The target was a DCL family protein from Burkholderia, modelled with this sequence: MTVYLVSKIHEGARPVTCSNMSLLLGGATETGDGMGRGKKVILESMSFDNQSLARDFFREMLNRYVPGERVSSEDTIHLGALFKRHPEYVTKLGSGIDYFEVIPAEYGTQCFCAVRTDGSKEDFSYIKCVTQRLD

The starting design was a minibinder of 94 residues: QEEEEEEDDEERERRLRRLEKDLRRDLKRIKNIEKNGKAGDPETRRKIRDIKNEIRDLLRSYFKRGYLDAPIFRERMKDKGLYEELKKVLEEAQ

Predicted starting complex, target first:
């Protein structure tokens, strides 16, 4: 259960790590070639040891919804923290975010959508948020 | 630290470039079959259906692994000139 892992890690009032997630994914180390590879993804609400783990977490979050559903208050804590990393954050923020939802996309897929306080909507890539493109 | 972030993103980028190559190949195969095949022929329809399923399987795999999501797919495939062709092949024209 994600809640108990976050609570246990969050006691220090510091970025939460996903070390337990790394162990569950088959390794305490990235062995030989994983020594410091993969940049940590640090959010206000939680942390990930590498980008793959962050992508997995938000992909799984997305897949728990169907188009038209509003993202839960619990998931919004993490998704909102992730959203701040988007390379176009200032533009996508606009008037401010009211809530997140999931909307339909190409070929029966779906994606996250930020619904702004003025009612406008802006879809976004969770992957771009994880990657933090630095061109 | 920044070099490590770029390596992770470079791996994803490399996989996306392979996806592009595979998609171009499959789209070309469909075009060739449509050109050379007899309209309405069951064998021709089956070949095209199989390639369409291959394309769907490729995309599903990349979405499941977190290399791709819908906004990146849209942006990247439009940039590479594949988006409209993929749309036509995988969906009814609308």
């Amino acid at each position: 259960m994600t809640v108990y892992l976050v609570s246990k890690i969050h006691e220090g009032a510091r970025p939460v790590t996903c070390s337990n997630m790394s162990l569950l994914l088959g390794g305490a180390t990235e062995t030989g070639d994983g020594m410091g590879r993969g940049k940590k993804v640090i959010l206000e609400s939680m942390s990930f040891d590498n980008q793959s783990l962050a992508r997995d977490f938000f992909r799984e979050m997305l897949n728990r919804y169907v188009p038209g559903e509003r993202v839960s208050s619990e998931d919004t804590i993490h998704l909102g923290a992730l959203f701040k990393r988007h390379p176009e954050y200032v533009t996508k923020l606009g008037s401010g975010i009211d809530y997140f939802e999931v909307i339909p996309a190409e070929y029966g897929t779906q994606c996250f959508c930020a619904v702004r306080t003025d009612g406008s909507k802006e879809d976004f890539s969770y992957i771009k948020c994880v990657t933090q493109r630095l061109d | 630290q920044e070099e490590e972030e770029e390596e992770d993103d470079e791996e994803r980028e490399r996989r996306l470039r392979r996806l592009e190559k595979d998609l171009r190949r499959d789209l070309k195969r469909i075009k060739n079959i449509e050109k050379n095949g007899k309209a309405g022929d069951p064998e021709t329809r089956r070949k095209i259906r199989d390639i369409k399923n291959e394309i769907r399987d490729l995309l599903r795999s990349y979405f499941k692994r977190g290399y791709l999501d819908a906004p990146i797919f849209r942006e990247r495939m439009k940039d590479k000139g594949l988006y409209e062709e993929l749309k036509k092949v995988l969906e009814e024209a609308q």

The site spanned several parts of the target. The binder's first helix lay against a target loop bearing Arg37 and Lys39 and reached the helical residue Gln51. The end of its second helix and the following loop made backbone hydrogen bonds to target Arg55 and Arg59. Binder Asp69 and the third helix met target Glu106, Cys111 and the stretch from Asp123 to Lys128, while the third and fourth helices both touched target Tyr107. All structures and outcomes were computed rather than measured, each effect coming from a comparison of predicted interfaces. Every variant was made from, and judged against, the best design so far, called the current lead.

The first substitution, K87R, made the binder neither better nor worse in predicted binding. Lys87, in the fourth helix, hydrogen-bonded to target Tyr107 through its backbone, and arginine did the same. A main-chain contact can often survive an exchange of similar side chains, which probably explained the tolerance. The starting design remained the current lead.

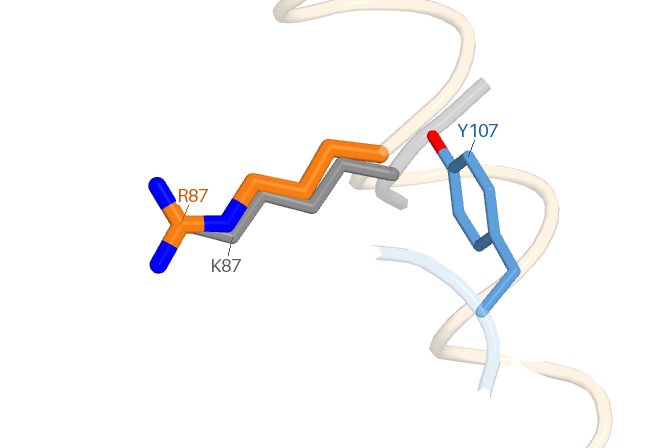
K87R is shown beside target Tyr107, with the old side chain in gray, the new one in orange and the target in blue. Dashes in these pictures mark polar contacts in a single prediction; the text counts only contacts that most of the models share.

With E5D, predicted binding held steady against the current lead. Glu5, in the first helix, had packed against target Lys39 and formed a salt bridge with it. The shorter aspartate hydrogen-bonded to the backbone of that lysine instead and lay against target Gly38, Lys39 and Asn50. Binder Asp8 also came to touch target Ser52, and binder Ala70 met target Cys111. These additions may simply have offset the lost salt bridge, and the variant was set aside.

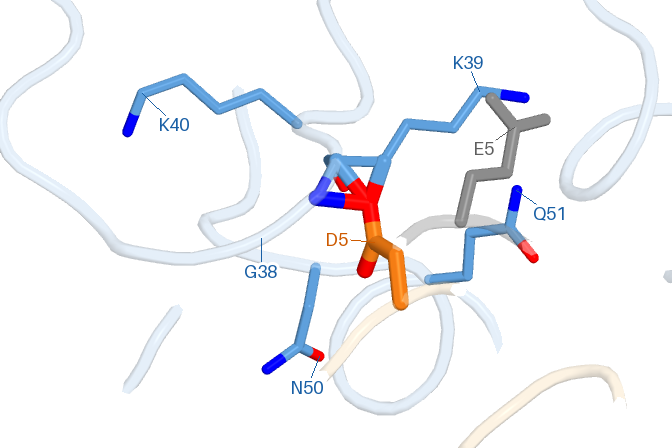
E5D is shown with target Gly38, Lys39, Asn50 and Gln51, the old binder superimposed on the new pose.

Incorporating G66I was predicted to reduce affinity sharply. Gly66 sat in the loop after the second helix, where its backbone hydrogen-bonded to target Arg55. The isoleucine variant could not be placed reliably on the target, so its contacts were unknown. Glycine takes little room and adopts backbone angles that a β-branched residue resists, and either property could have mattered here. Gly66 was retained.

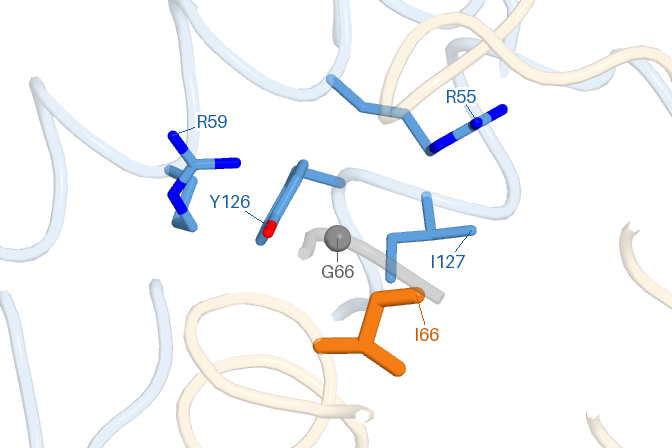
G66I is laid onto the earlier design's pose, near target Arg55, Arg59, Tyr126 and Ile127.

For the K64H+R65Q variant, the computed result was parity with the current lead. Both positions lay at the end of the second helix. His64 preserved the backbone hydrogen bond from Lys64 to target Arg59, and Gln65, like the arginine before it, only grazed the target. The pose shifted, bringing binder Arg60 into a hydrogen bond with the backbone of target Tyr107 and binder Ala70 against target Cys111. Neither substitution was carried forward.

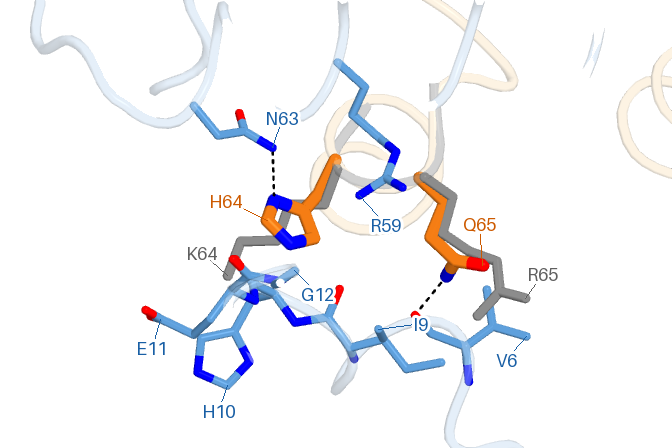
K64H+R65Q is shown with target residues including Arg59 and Asn63, the old binder superimposed on the new pose.

The outcome of D8T was no real change in predicted binding. Asp8, in the first helix, had rested against target Gln51 and hydrogen-bonded to its backbone, whereas threonine merely brushed target Arg37. As the pose shifted, binder Glu5 and Arg12 lost their packing against target Lys39 and Ile127, respectively. Binder Glu6, however, settled against target Asn50 and Ser52 and bonded to the backbone of the latter. The helix seemed able to trade one set of contacts for another, and the current lead stood.

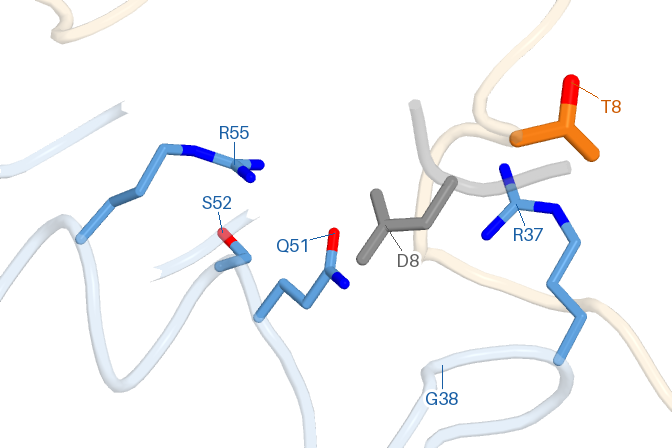
D8T is shown with target Arg37, Gly38, Gln51, Ser52 and Arg55.

The pair Y67L+R74H made the design bind worse in the prediction. Loop position 67 had only glancing contact with the target as either tyrosine or leucine. Arg74, in the third helix, had packed against target Glu106 and formed salt bridges with it and with target Asp123. Histidine, shorter and mostly uncharged, scarcely reached Glu106. Packing was also lost between binder Phe73 and target Glu106, and between binder Arg12 and target Ile127. The broken salt bridges were a plausible cause, although the substitutions were not tested separately. Both were discarded.

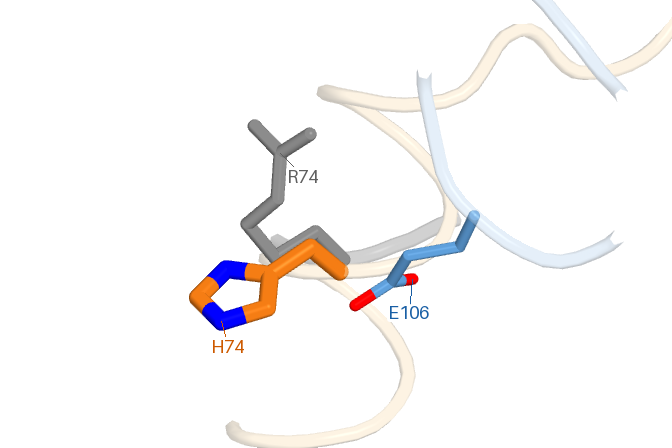
R74H is shown beside target Glu106, the old binder superimposed on the new pose.

With F63Q, predicted binding improved over the current lead. Phe63, in the second helix, had packed against target Thr109. Glutamine kept that contact, extended it to target Gln110 and hydrogen-bonded to the Gln110 backbone. An amide can satisfy an exposed backbone group on a strand as a phenyl ring cannot, which likely contributed to the gain. Elsewhere, binder Glu5 engaged target Gln51 and binder Arg60 met target Gly108, while binder Arg12 left target Ile127. This variant became the current lead.

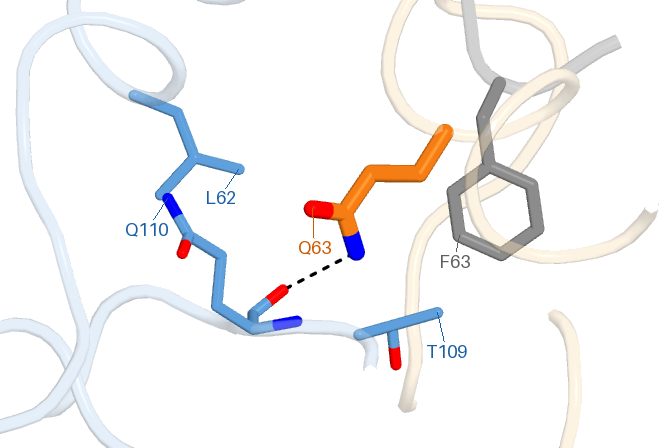
F63Q is shown with target Leu62, Thr109 and Gln110.

Incorporating E5D into this new background was predicted to boost affinity. Here binder Glu5 lay against target Asn50 and Gln51 and bonded to the Gln51 backbone. Aspartate packed against target Gly38 and Gln51 and hydrogen-bonded to the backbones of Lys39, Gln51 and Ser52, while binder Glu4 gained a hydrogen bond to target Asn50. A short carboxylate is well suited to the free backbone NH groups at the start of a helix. The same substitution had been neutral earlier, perhaps because it then cost a salt bridge that the current lead no longer had. E5D was carried forward with F63Q.

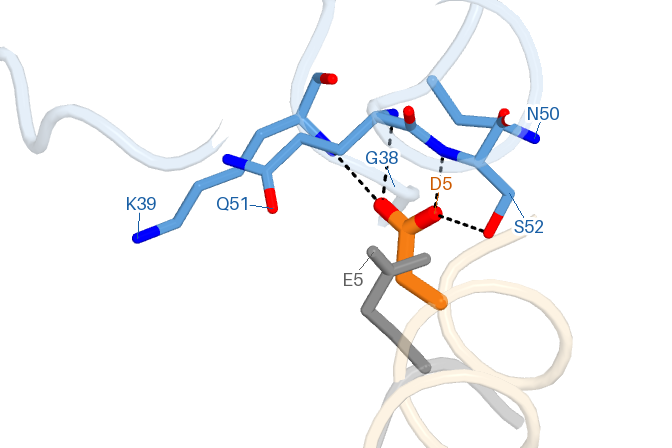
E5D is shown with target Gly38, Lys39, Asn50, Gln51 and Ser52.

When the R65E+L90M variant was examined, the result was a gain in computed binding. Position 65 only skimmed target Arg59 before and after, although reversing the charge may have eased repulsion. In the fourth helix, Met90 packed against target Tyr107 as leucine had, and binder Leu86 joined it. Binder Gln63 gained a hydrogen bond to target Asn63 but lost its packing against target Gln110, and the backbone bonds from binder Lys64 to target Arg59 and from binder Lys87 to target Tyr107 disappeared. Neither substitution could be credited alone, and both entered the current lead.

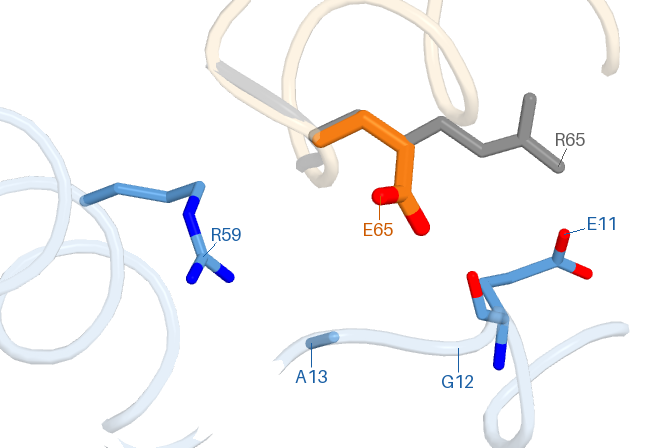
R65E is shown with target Glu11, Gly12, Ala13 and Arg59, the old binder superimposed on the new pose.

L59S left the design binding about as well as before in the model. Leu59, in the second helix, had rested against target Tyr107, while the small, polar serine hardly reached that surface. Binder Arg12 gained a hydrogen bond to target Ser52, but binder Asp8 lost a salt bridge with target Arg55 and binder Lys64 stopped packing against target Asn63. Other binder side chains surrounding Tyr107 may have made the leucine dispensable. The substitution was not adopted.

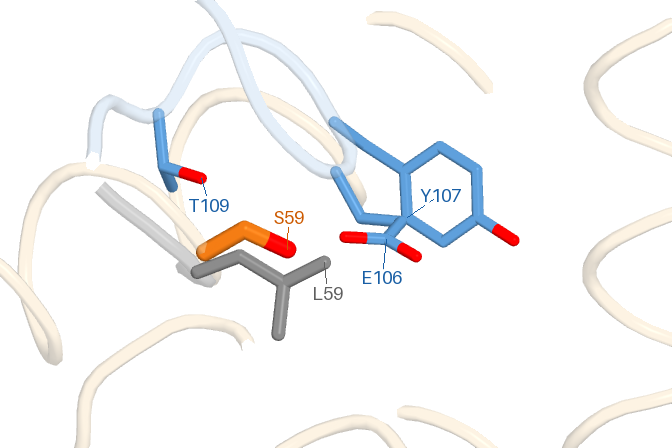
L59S is shown with target Glu106, Tyr107 and Thr109.

With Y83R, predicted binding deteriorated relative to the current lead. Tyr83, in the fourth helix, by now made only marginal contact with target Glu106, and arginine found no stable partner despite its complementary charge. Far away, binder Asp5 lost its packing against target Asn50 and its hydrogen bonds to Ser52, although it gained packing against target Lys39, as did binder Glu4 against target Arg37. The local contacts did not explain the loss. Tyr83 was kept.

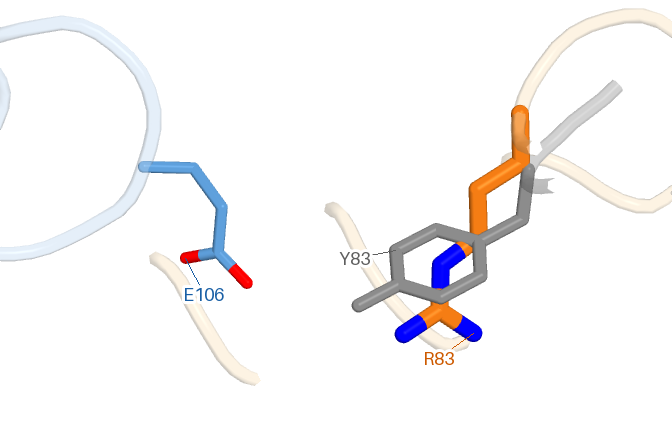
Y83R is shown beside target Glu106.

Incorporating D9E was not predicted to alter affinity appreciably. Asp9, in the first helix, had no persistent contact with the target, whereas the longer glutamate formed a salt bridge with target Arg55. Surface ion pairs often barely repay the cost of shedding water and immobilizing side chains, which may have been the case here. The current lead was unchanged.

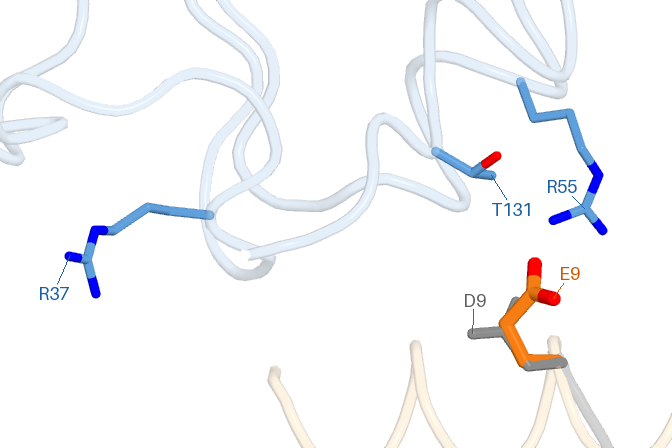
D9E is shown with target Arg37, Arg55 and Thr131.

For the Q63Y variant, the result was a large loss of predicted binding. Tyrosine still packed against target Thr109, but the glutamine's hydrogen bonds to target Asn63 and the Gln110 backbone were gone. Binder Asp5 also lost its hold on target Asn50 and the backbones of Gln51 and Ser52. New contacts, including binder Tyr83 against target Glu106, apparently did not compensate. Both phenylalanine and tyrosine had now fared worse than glutamine, suggesting that this position rewarded well-placed hydrogen bonds over aromatic bulk. Gln63 stayed.

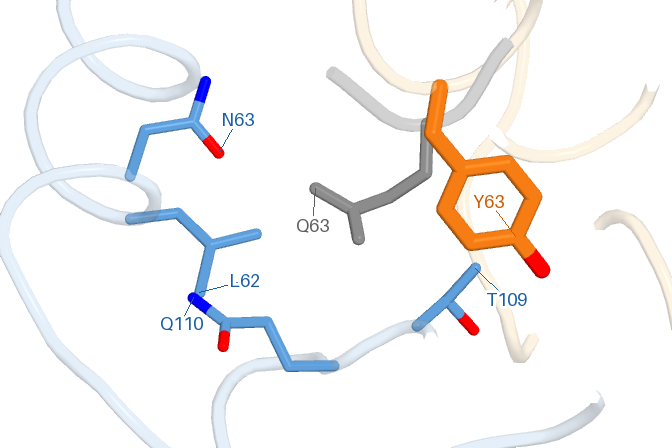
Q63Y is shown with target Leu62, Asn63, Thr109 and Gln110.

The outcome of E2K was essentially unchanged binding in the prediction. Glu2, at the start of the first helix, only brushed target Arg37 and Gly38, and lysine made similarly faint contact with these and with Gly36. The position was probably too peripheral for its charge to matter, and the variant was dropped.

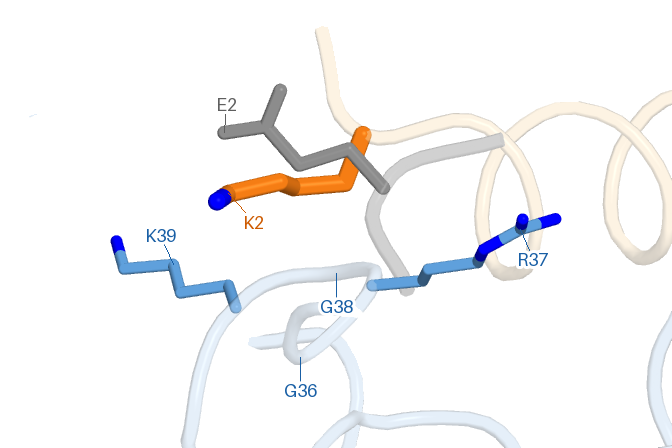
E2K is shown with target Gly36, Arg37, Gly38 and Lys39, the old binder superimposed on the new pose.

Q1L made no real difference to modelled binding. The binder's terminal glutamine had lightly touched target Gly38 and Asn50. Leucine packed against target Asp49 and Asn50 and hydrogen-bonded to Asn50 through its own backbone, while binder Glu4 met target Ser52. Chain ends tend to be mobile, so these contacts may have been worth little. Gln1 was retained.

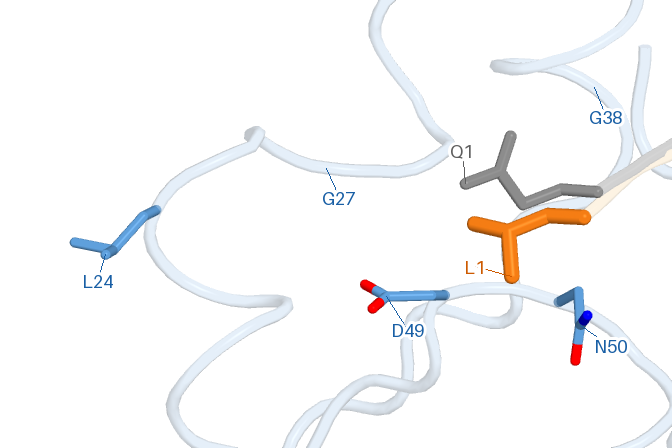
Q1L is shown with target Leu24, Gly27, Gly38, Asp49 and Asn50.

With G66Y, predicted binding deteriorated severely. In the current lead, binder Gly66 lay in light contact with target Arg55, Arg59, Tyr126 and Ile127, whereas tyrosine grazed only Arg59. Binder Lys64 regained its backbone bond to target Arg59 and binder Asp69 packed against target Tyr126, but binder Asp5 lost contacts with target Asn50 and Gln51. Together with G66I, this suggested that the loop needed the small size or conformational freedom of glycine. The variant was rejected.

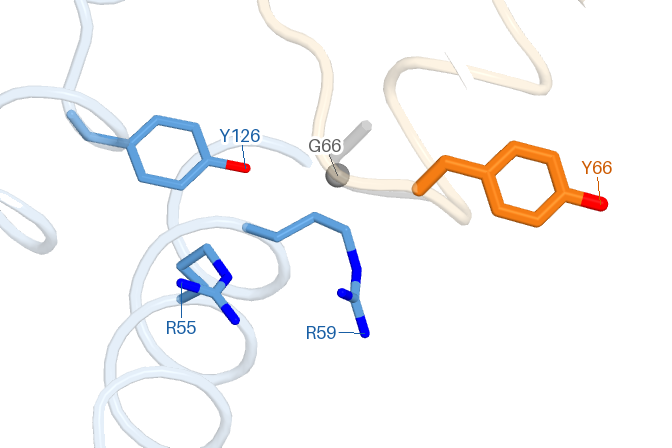
G66Y is shown with target Arg55, Arg59 and Tyr126.

The best design overall therefore carried E5D+F63Q+R65E+L90M. It was predicted to bind far better than the starting design, and its interface was modelled with confidence.

Its sequence was: QEEEDEEDDEERERRLRRLEKDLRRDLKRIKNIEKNGKAGDPETRRKIRDIKNEIRDLLRSYQKEGYLDAPIFRERMKDKGLYEELKKVMEEAQ

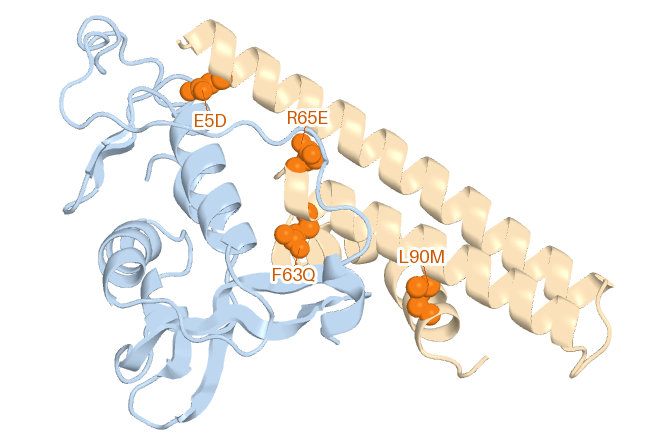
The whole final complex is shown with the target in pale blue, the binder in pale orange and the side chains that differ from the start as orange spheres.

Against this target, the predictions favored polar side chains placed to meet exposed backbone. At binder position 63 they favored glutamine, which bonded to target Asn63 and the Gln110 backbone. With that glutamine present, they favored aspartate at position 5, which in the final design bonded to the backbones of target Gly38, Gln51 and Ser52. Binder Asp69, never varied, played a similar part at target Ser125 and Tyr126.

The rest of the modelled interface combined nonpolar packing with matched charges, much of it untested by substitution. Binder Ala70, Pro71 and Ile72 covered the target patch formed by Cys111, Phe124, Ser125 and Ile127, while binder Phe73, Leu86 and Met90 gathered around target Tyr107. Binder Arg74 paired with target Glu106 and Asp123, and binder Glu75 with target Lys128. Binder Glu65 and Met90 were supported only as a pair.

The predictions disfavored bulky replacements for binder Gly66, an aromatic ring at position 63, arginine in place of Tyr83, and the combination Y67L+R74H. They were indifferent to added contacts at the binder's amino terminus and at position 9, so a new contact was not in itself a reason to expect tighter binding.